Side-chain changes in a nanobody designed against Escherichia coli CbtA

Target, the cytoskeleton-binding toxin CbtA: MKTLPVLPGQAASSRPSPVEIWQILLSRLLDQHYGLTLNDTPFADERVIEQHIEAGISLCDAVNFLVEKYALVRTDQPGFSACTRSQLINSIDILRARRATGLMTRDNYRTVNNITLGKYPEAK

Starting nanobody: DVQLVESGGGLVQAGGSLRLSCAASGFTSNTIAMYWGRQAPGKGREWVSGILIELGETYYASSVKGRFTISRDNAKNTLYLQMNNLKPEDTALYYCATRIRDPRNPDVIYLYWGQGTQVTVSS

Folding the sequences together gives this model.
Amino acid sequence: MKTLPVLPGQAASSRPSPVEIWQILLSRLLDQHYGLTLNDTPFADERVIEQHIEAGISLCDAVNFLVEKYALVRTDQPGFSACTRSQLINSIDILRARRATGLMTRDNYRTVNNITLGKYPEAK
Amino acid sequence: DVQLVESGGGLVQAGGSLRLSCAASGFTSNTIAMYWGRQAPGKGREWVSGILIELGETYYASSVKGRFTISRDNAKNTLYLQMNNLKPEDTALYYCATRIRDPRNPDVIYLYWGQGTQVTVSS
Repeated sequence: MKTLPVLPGQAASSRPSPVEIWQILLSRLLDQHYGLTLNDTPFADERVIEQHIEAGISLCDAVNFLVEKYALVRTDQPGFSACTRSQLINSIDILRARRATGLMTRDNYRTVNNITLGKYPEAK
Repeated sequence: DVQLVESGGGLVQAGGSLRLSCAASGFTSNTIAMYWGRQAPGKGREWVSGILIELGETYYASSVKGRFTISRDNAKNTLYLQMNNLKPEDTALYYCATRIRDPRNPDVIYLYWGQGTQVTVSS
């Protein structure tokens, strides 16, 4: 499944926007780890995503905010050991999501890394 | 111009507490976010905690979560960082920063930094 809205067949001339990168990765992370979609969260609204990016919030922190606020439980962990495990995601989960969505190529690695870490360039 | 002035730093023993303040003056009506960063001697800058103004959401680096609390007094346009259970690793120059949208060109976002206030935690 390489046909993402922003990536297939356009490696040099069509790069996903910061909002599109968040939409792709949030969708993957929420589904993979919590069984949710974007529409189950405030991130269904592109303006909310924009506000987080503009504020320099990392993608990991944005997901973990949802986990803590809504007491989300991971669906990808063993059942009996879940009571002592963190429900939060970490940097490894982010890297796996980037690989699964085609956001770990040599052409996009640094840009996606900066956007997901909240280091998006400021304008003056 | 926007000016950011930090205060409240000092020398404190491990396990102690400090409360930092950042007074913002000047053009602040389109503030997107305010945050604290820190820089230890000989190291790069580290993001510590932030608040999104419109949404009211607060965020923390994992190294400080549960020990530090960010807050803002809208009436005074002042940002605070309550630092509890301080560790020697928290020793750094602490600075505040703000991201402000240009009211005439909403695609332009300015980043302003203060000069910082020193926090030193003795073991």

The starting site spanned helical target residues from Gln51 to Glu68, the intervening loop residue Ile57 and the terminal Lys124. The binder's CDR2 lay over target Gln51, His52 and Phe65. CDR1 and CDR3 met target Glu54 and Ala55, and CDR3 also reached the tail. Numbering is sequential along each chain and follows no antibody scheme. All structures and binding outcomes were computed, not measured.

1. L111T scored about level with the starting design, which remained the template (the running best). Neither leucine nor threonine at this CDR3 position held a stable contact with the target, and new polar contacts elsewhere brought no net gain.

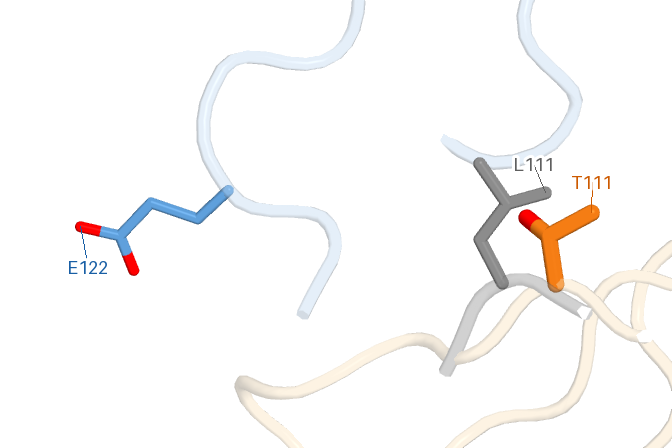
L111T near target Glu122, with the old side chain in gray, the new in orange and the target in blue. The close-ups each come from a single predicted structure, whose polar contacts are dashed; some don't hold up in repeat predictions, and the text doesn't count them.

2. A33V+E57W was far superior by the score and became the template. In CDR1, Val33 rested on target Ala55, as alanine had. In CDR2, Glu57 had hydrogen-bonded to target His52 and touched Phe65, whereas tryptophan covered target Pro42, Phe43, Val48, His52 and Phe65. A large ring plausibly suited this mostly nonpolar patch better than a carboxylate, although this trial alone could not separate the changes.

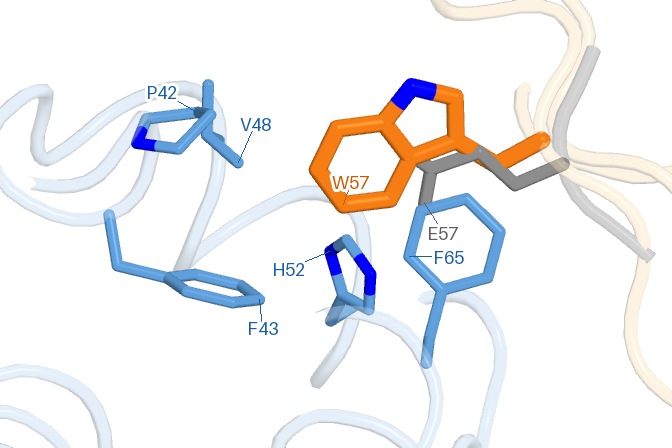
E57W with target Pro42, Phe43, Val48, His52 and Phe65.

3. E54H+R99Y was predicted to bind far worse and was dropped. CDR3 Arg99 had hydrogen-bonded to the backbone of target Glu54 and touched Ala55; tyrosine lay against target Lys124 instead. Binder His54 only grazed target Gln51, and binder Ile32 lost its contacts. A looser hold around target Glu54 and Ala55 was a likely cause.

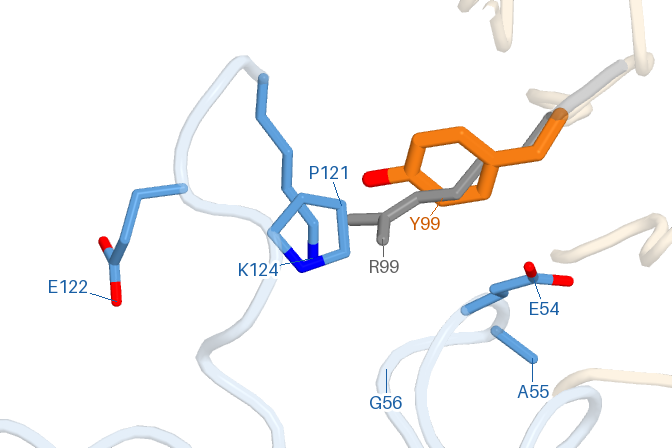
R99Y with target Glu54, Ala55, Gly56, Pro121, Glu122 and Lys124.

4. W57E underperformed greatly in silico, so tryptophan stayed. The restored glutamate formed a salt bridge with target Lys69 but gave up the nonpolar patch. Because binder Val33 was still present, this reversal identified Trp57 as the main source of the gain in trial 2.

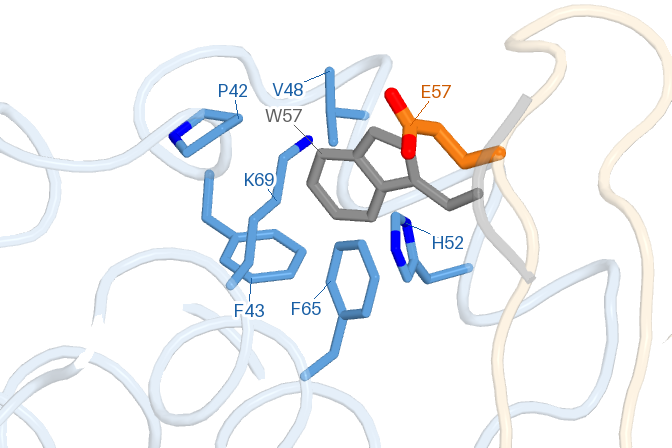
W57E with target Pro42, Phe43, Val48, His52, Phe65 and Lys69.

5. Y59I was inferior by the score and was not kept. CDR2 Tyr59 had hydrogen-bonded to target His52 while lying against His52, Ile57, Asp61 and Phe65. Isoleucine retained only target Ile57 and Phe65, suggesting that hydrophobicity could not replace the ring's reach and hydroxyl group.

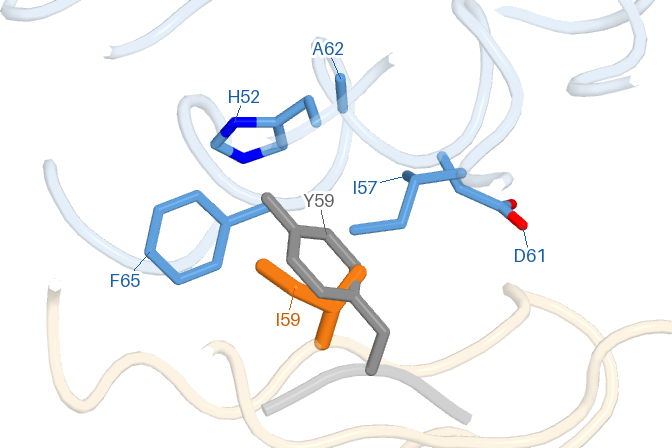
Y59I with target His52, Ile57, Asp61, Ala62 and Phe65.

6. L52Y+T58I was computed to be highly unfavorable and was discarded. In the template's CDR2, Leu52 rested on target His52, while Thr58 only brushed target Phe65. The variant could not be placed reliably, so no new contacts could explain the loss.

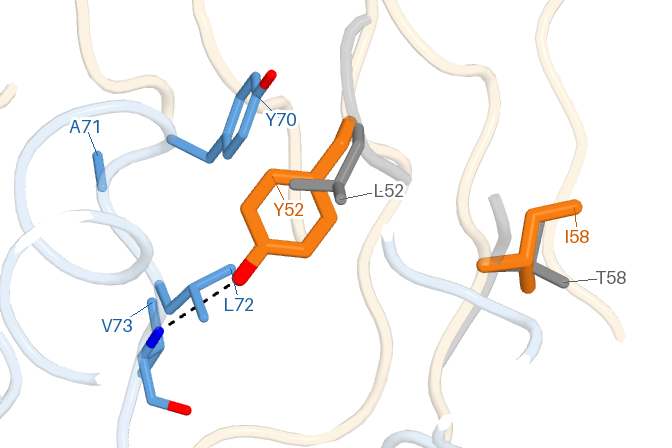
L52Y+T58I, with the old binder overlaid on the new pose, near target Tyr70, Ala71, Leu72 and Val73.

7. E54L+L111V was predicted to bind slightly worse, leaving the template unchanged. Binder Leu54 still touched target Gln51, and binder Val111 made fuller contact with target Ala123. The hydrogen bond from binder Arg99 moved from the backbone of target Glu54 to that of Pro121. These shifts did not clearly explain the small decline.

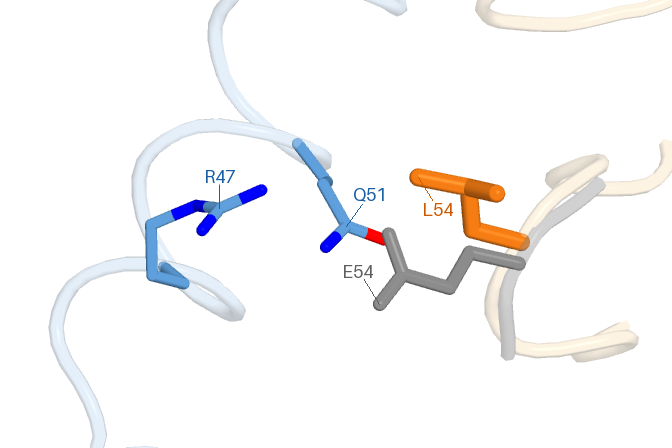
E54L with target Arg47 and Gln51.

8. T58E+I100V slightly outperformed the template in silico and replaced it. Binder position 58 still only skimmed target Phe65, and CDR3 position 100 had no persistent contact before or after. Binder Tyr59 gained a contact with target Ala62, so the small benefit may have been indirect.

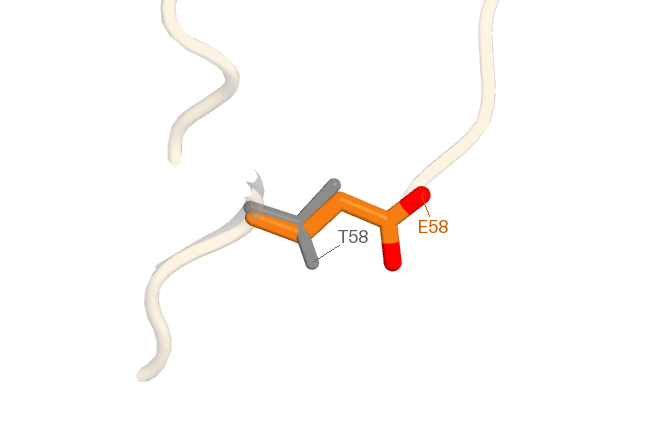
T58E, with no target residue near enough to draw.

9. W57Q+I109F was far inferior by the score and was rejected. Binder Trp57 had covered the nonpolar patch, while CDR3 Ile109 had touched target Glu54 and shared a backbone hydrogen bond with target Lys124. The variant had no dependable pose. Losing the ring at 57 was a plausible cause given trial 4, but Phe109 may have contributed.

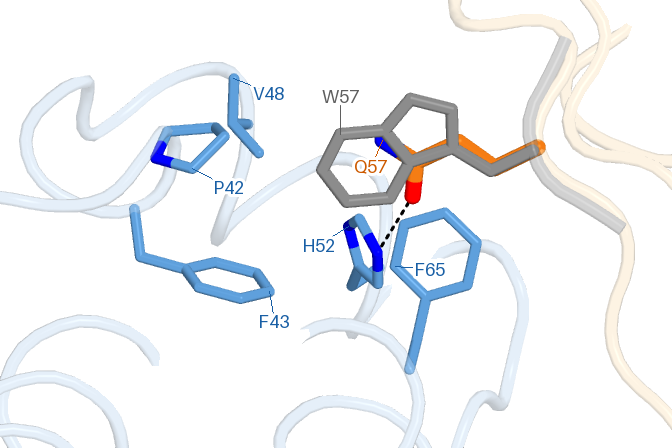
W57Q with target Pro42, Phe43, Val48, His52 and Phe65.

10. E54D+E58V was computed to be roughly neutral and was not adopted. The shorter binder Asp54 preserved glutamate's hydrogen bond and packing with target Gln51. Binder Val58 remained at the margin of target Phe65, consistent with a position that tolerated varied chemistry.

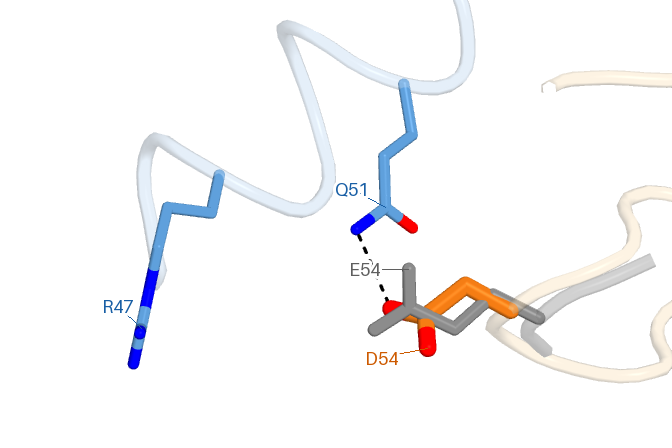
E54D with target Arg47 and Gln51.

11. W57Y was predicted to bind about as well as the template, which kept Trp57. Tyrosine contacted target His52 and Phe65 but not Pro42, Phe43 or Val48. An aromatic ring on His52 and Phe65 may therefore have supplied most of the benefit, although new CDR3 backbone hydrogen bonds to the target's tail could have compensated.

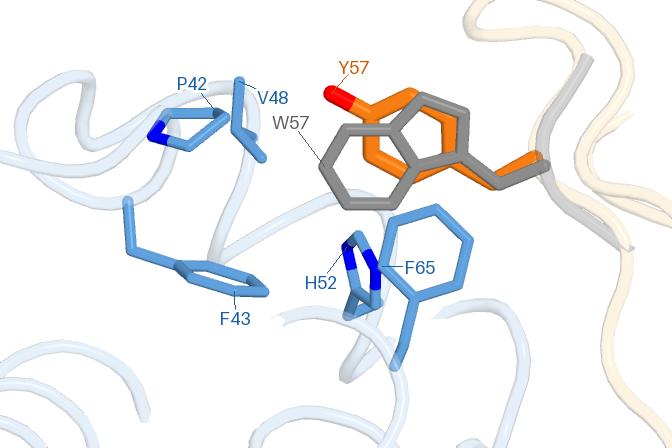
W57Y with target Pro42, Phe43, Val48, His52 and Phe65.

12. D107G was superior by the score and was carried forward. CDR3 Asp107 had no lasting contact, and glycine scarcely reached target Pro121, so direct contacts did not explain the gain. Removing a charge or freeing the backbone may have helped the loop settle against the target's tail.

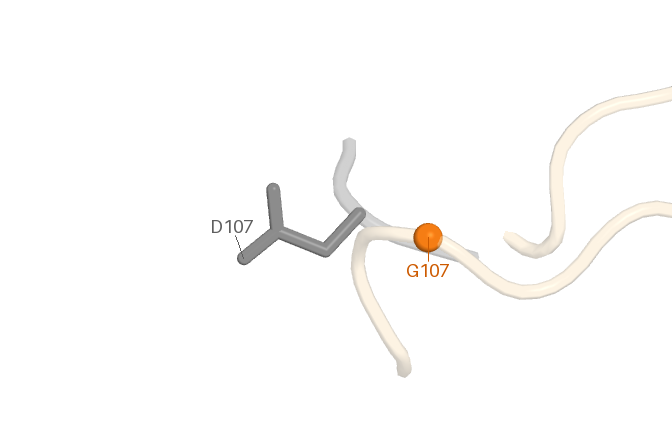
D107G, with no target residue within drawing distance.

13. L52N+E58F underperformed severely in silico and was dropped. Binder Leu52 had lain against target His52 and Ile57, with binder Glu58 peripheral; the variant gave no trustworthy pose. As in trial 6, loss of leucine was the likelier cause, since position 58 had accepted glutamate and valine, but neither trial isolated it.

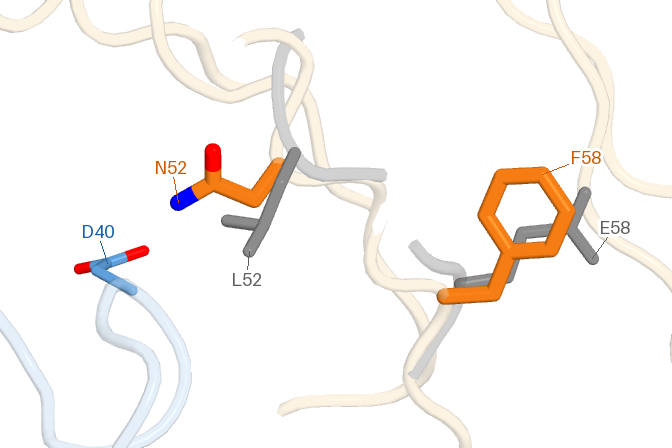
L52N+E58F, with the old binder overlaid on the new pose, near target Asp40.

14. I109W was computed to be unfavorable, and isoleucine was retained. Binder Ile109 had fitted against target Glu54, Pro121 and Ala123, with a backbone hydrogen bond to Lys124. Tryptophan contacted only target Glu122, and binder Leu111 also lost its backbone bond to target Lys124. The bulky ring probably disturbed the pairing of CDR3 with the tail.

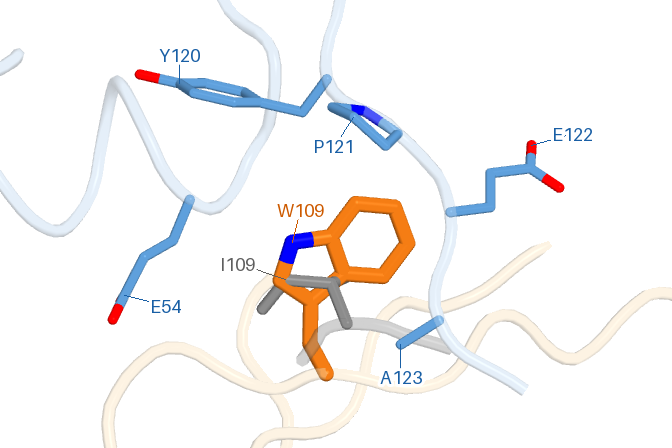
I109W with target Glu54, Tyr120, Pro121, Glu122 and Ala123.

15. G107N+L111G left the score essentially unchanged, and the template stood. Binder Asn107 made no stable contact, and the backbone bond from position 111 moved from target Lys124 to Ala123. Binder Arg99 gained a salt bridge with target Glu122, while binder Glu54 lost one with target Arg47 and binder Ile109 lost its backbone bond. These gains and losses may have cancelled.

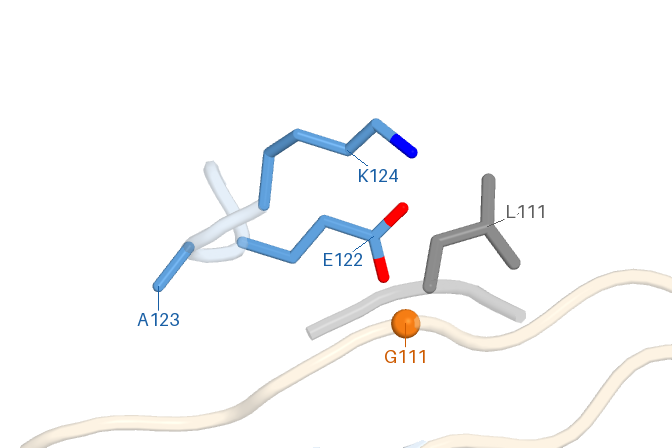
L111G with target Glu122, Ala123 and Lys124.

The best design, from trial 12, carried A33V+E57W+T58E+I100V+D107G. It had a confidently modelled interface and was predicted to bind far better than the starting nanobody.

Final sequence: DVQLVESGGGLVQAGGSLRLSCAASGFTSNTIVMYWGRQAPGKGREWVSGILIELGWEYYASSVKGRFTISRDNAKNTLYLQMNNLKPEDTALYYCATRVRDPRNPGVIYLYWGQGTQVTVSS

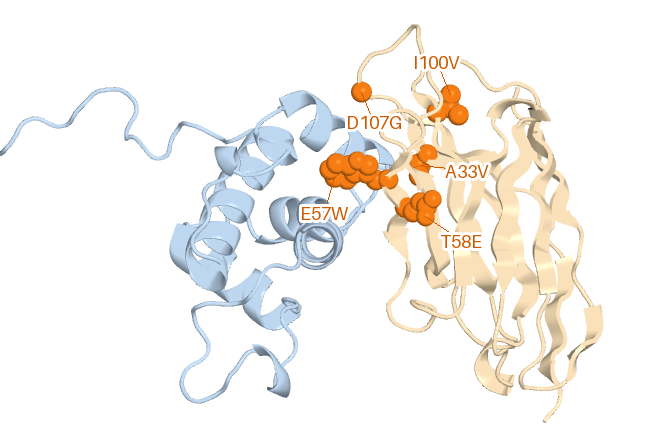
The final complex, with the target in pale blue, the binder in pale orange and side chains that differ from the start as orange spheres.

Above all, the predictions favored an aromatic residue, tryptophan or tyrosine, at binder position 57 against target His52 and Phe65. Beside it, they favored binder Tyr59 for packing and hydrogen bonding, and probably Leu52. In CDR3 they favored compact, nonpolar Ile109 against the target's tail, glycine over aspartate at 107, and probably Arg99 for bonding to the target backbone. Binder positions 58 and 111 appeared more permissive, and either acidic residue served at 54. The predictions argued against glutamate at 57, isoleucine at 59, tryptophan at 109 and, on the evidence of paired changes only, replacing Leu52 or Arg99.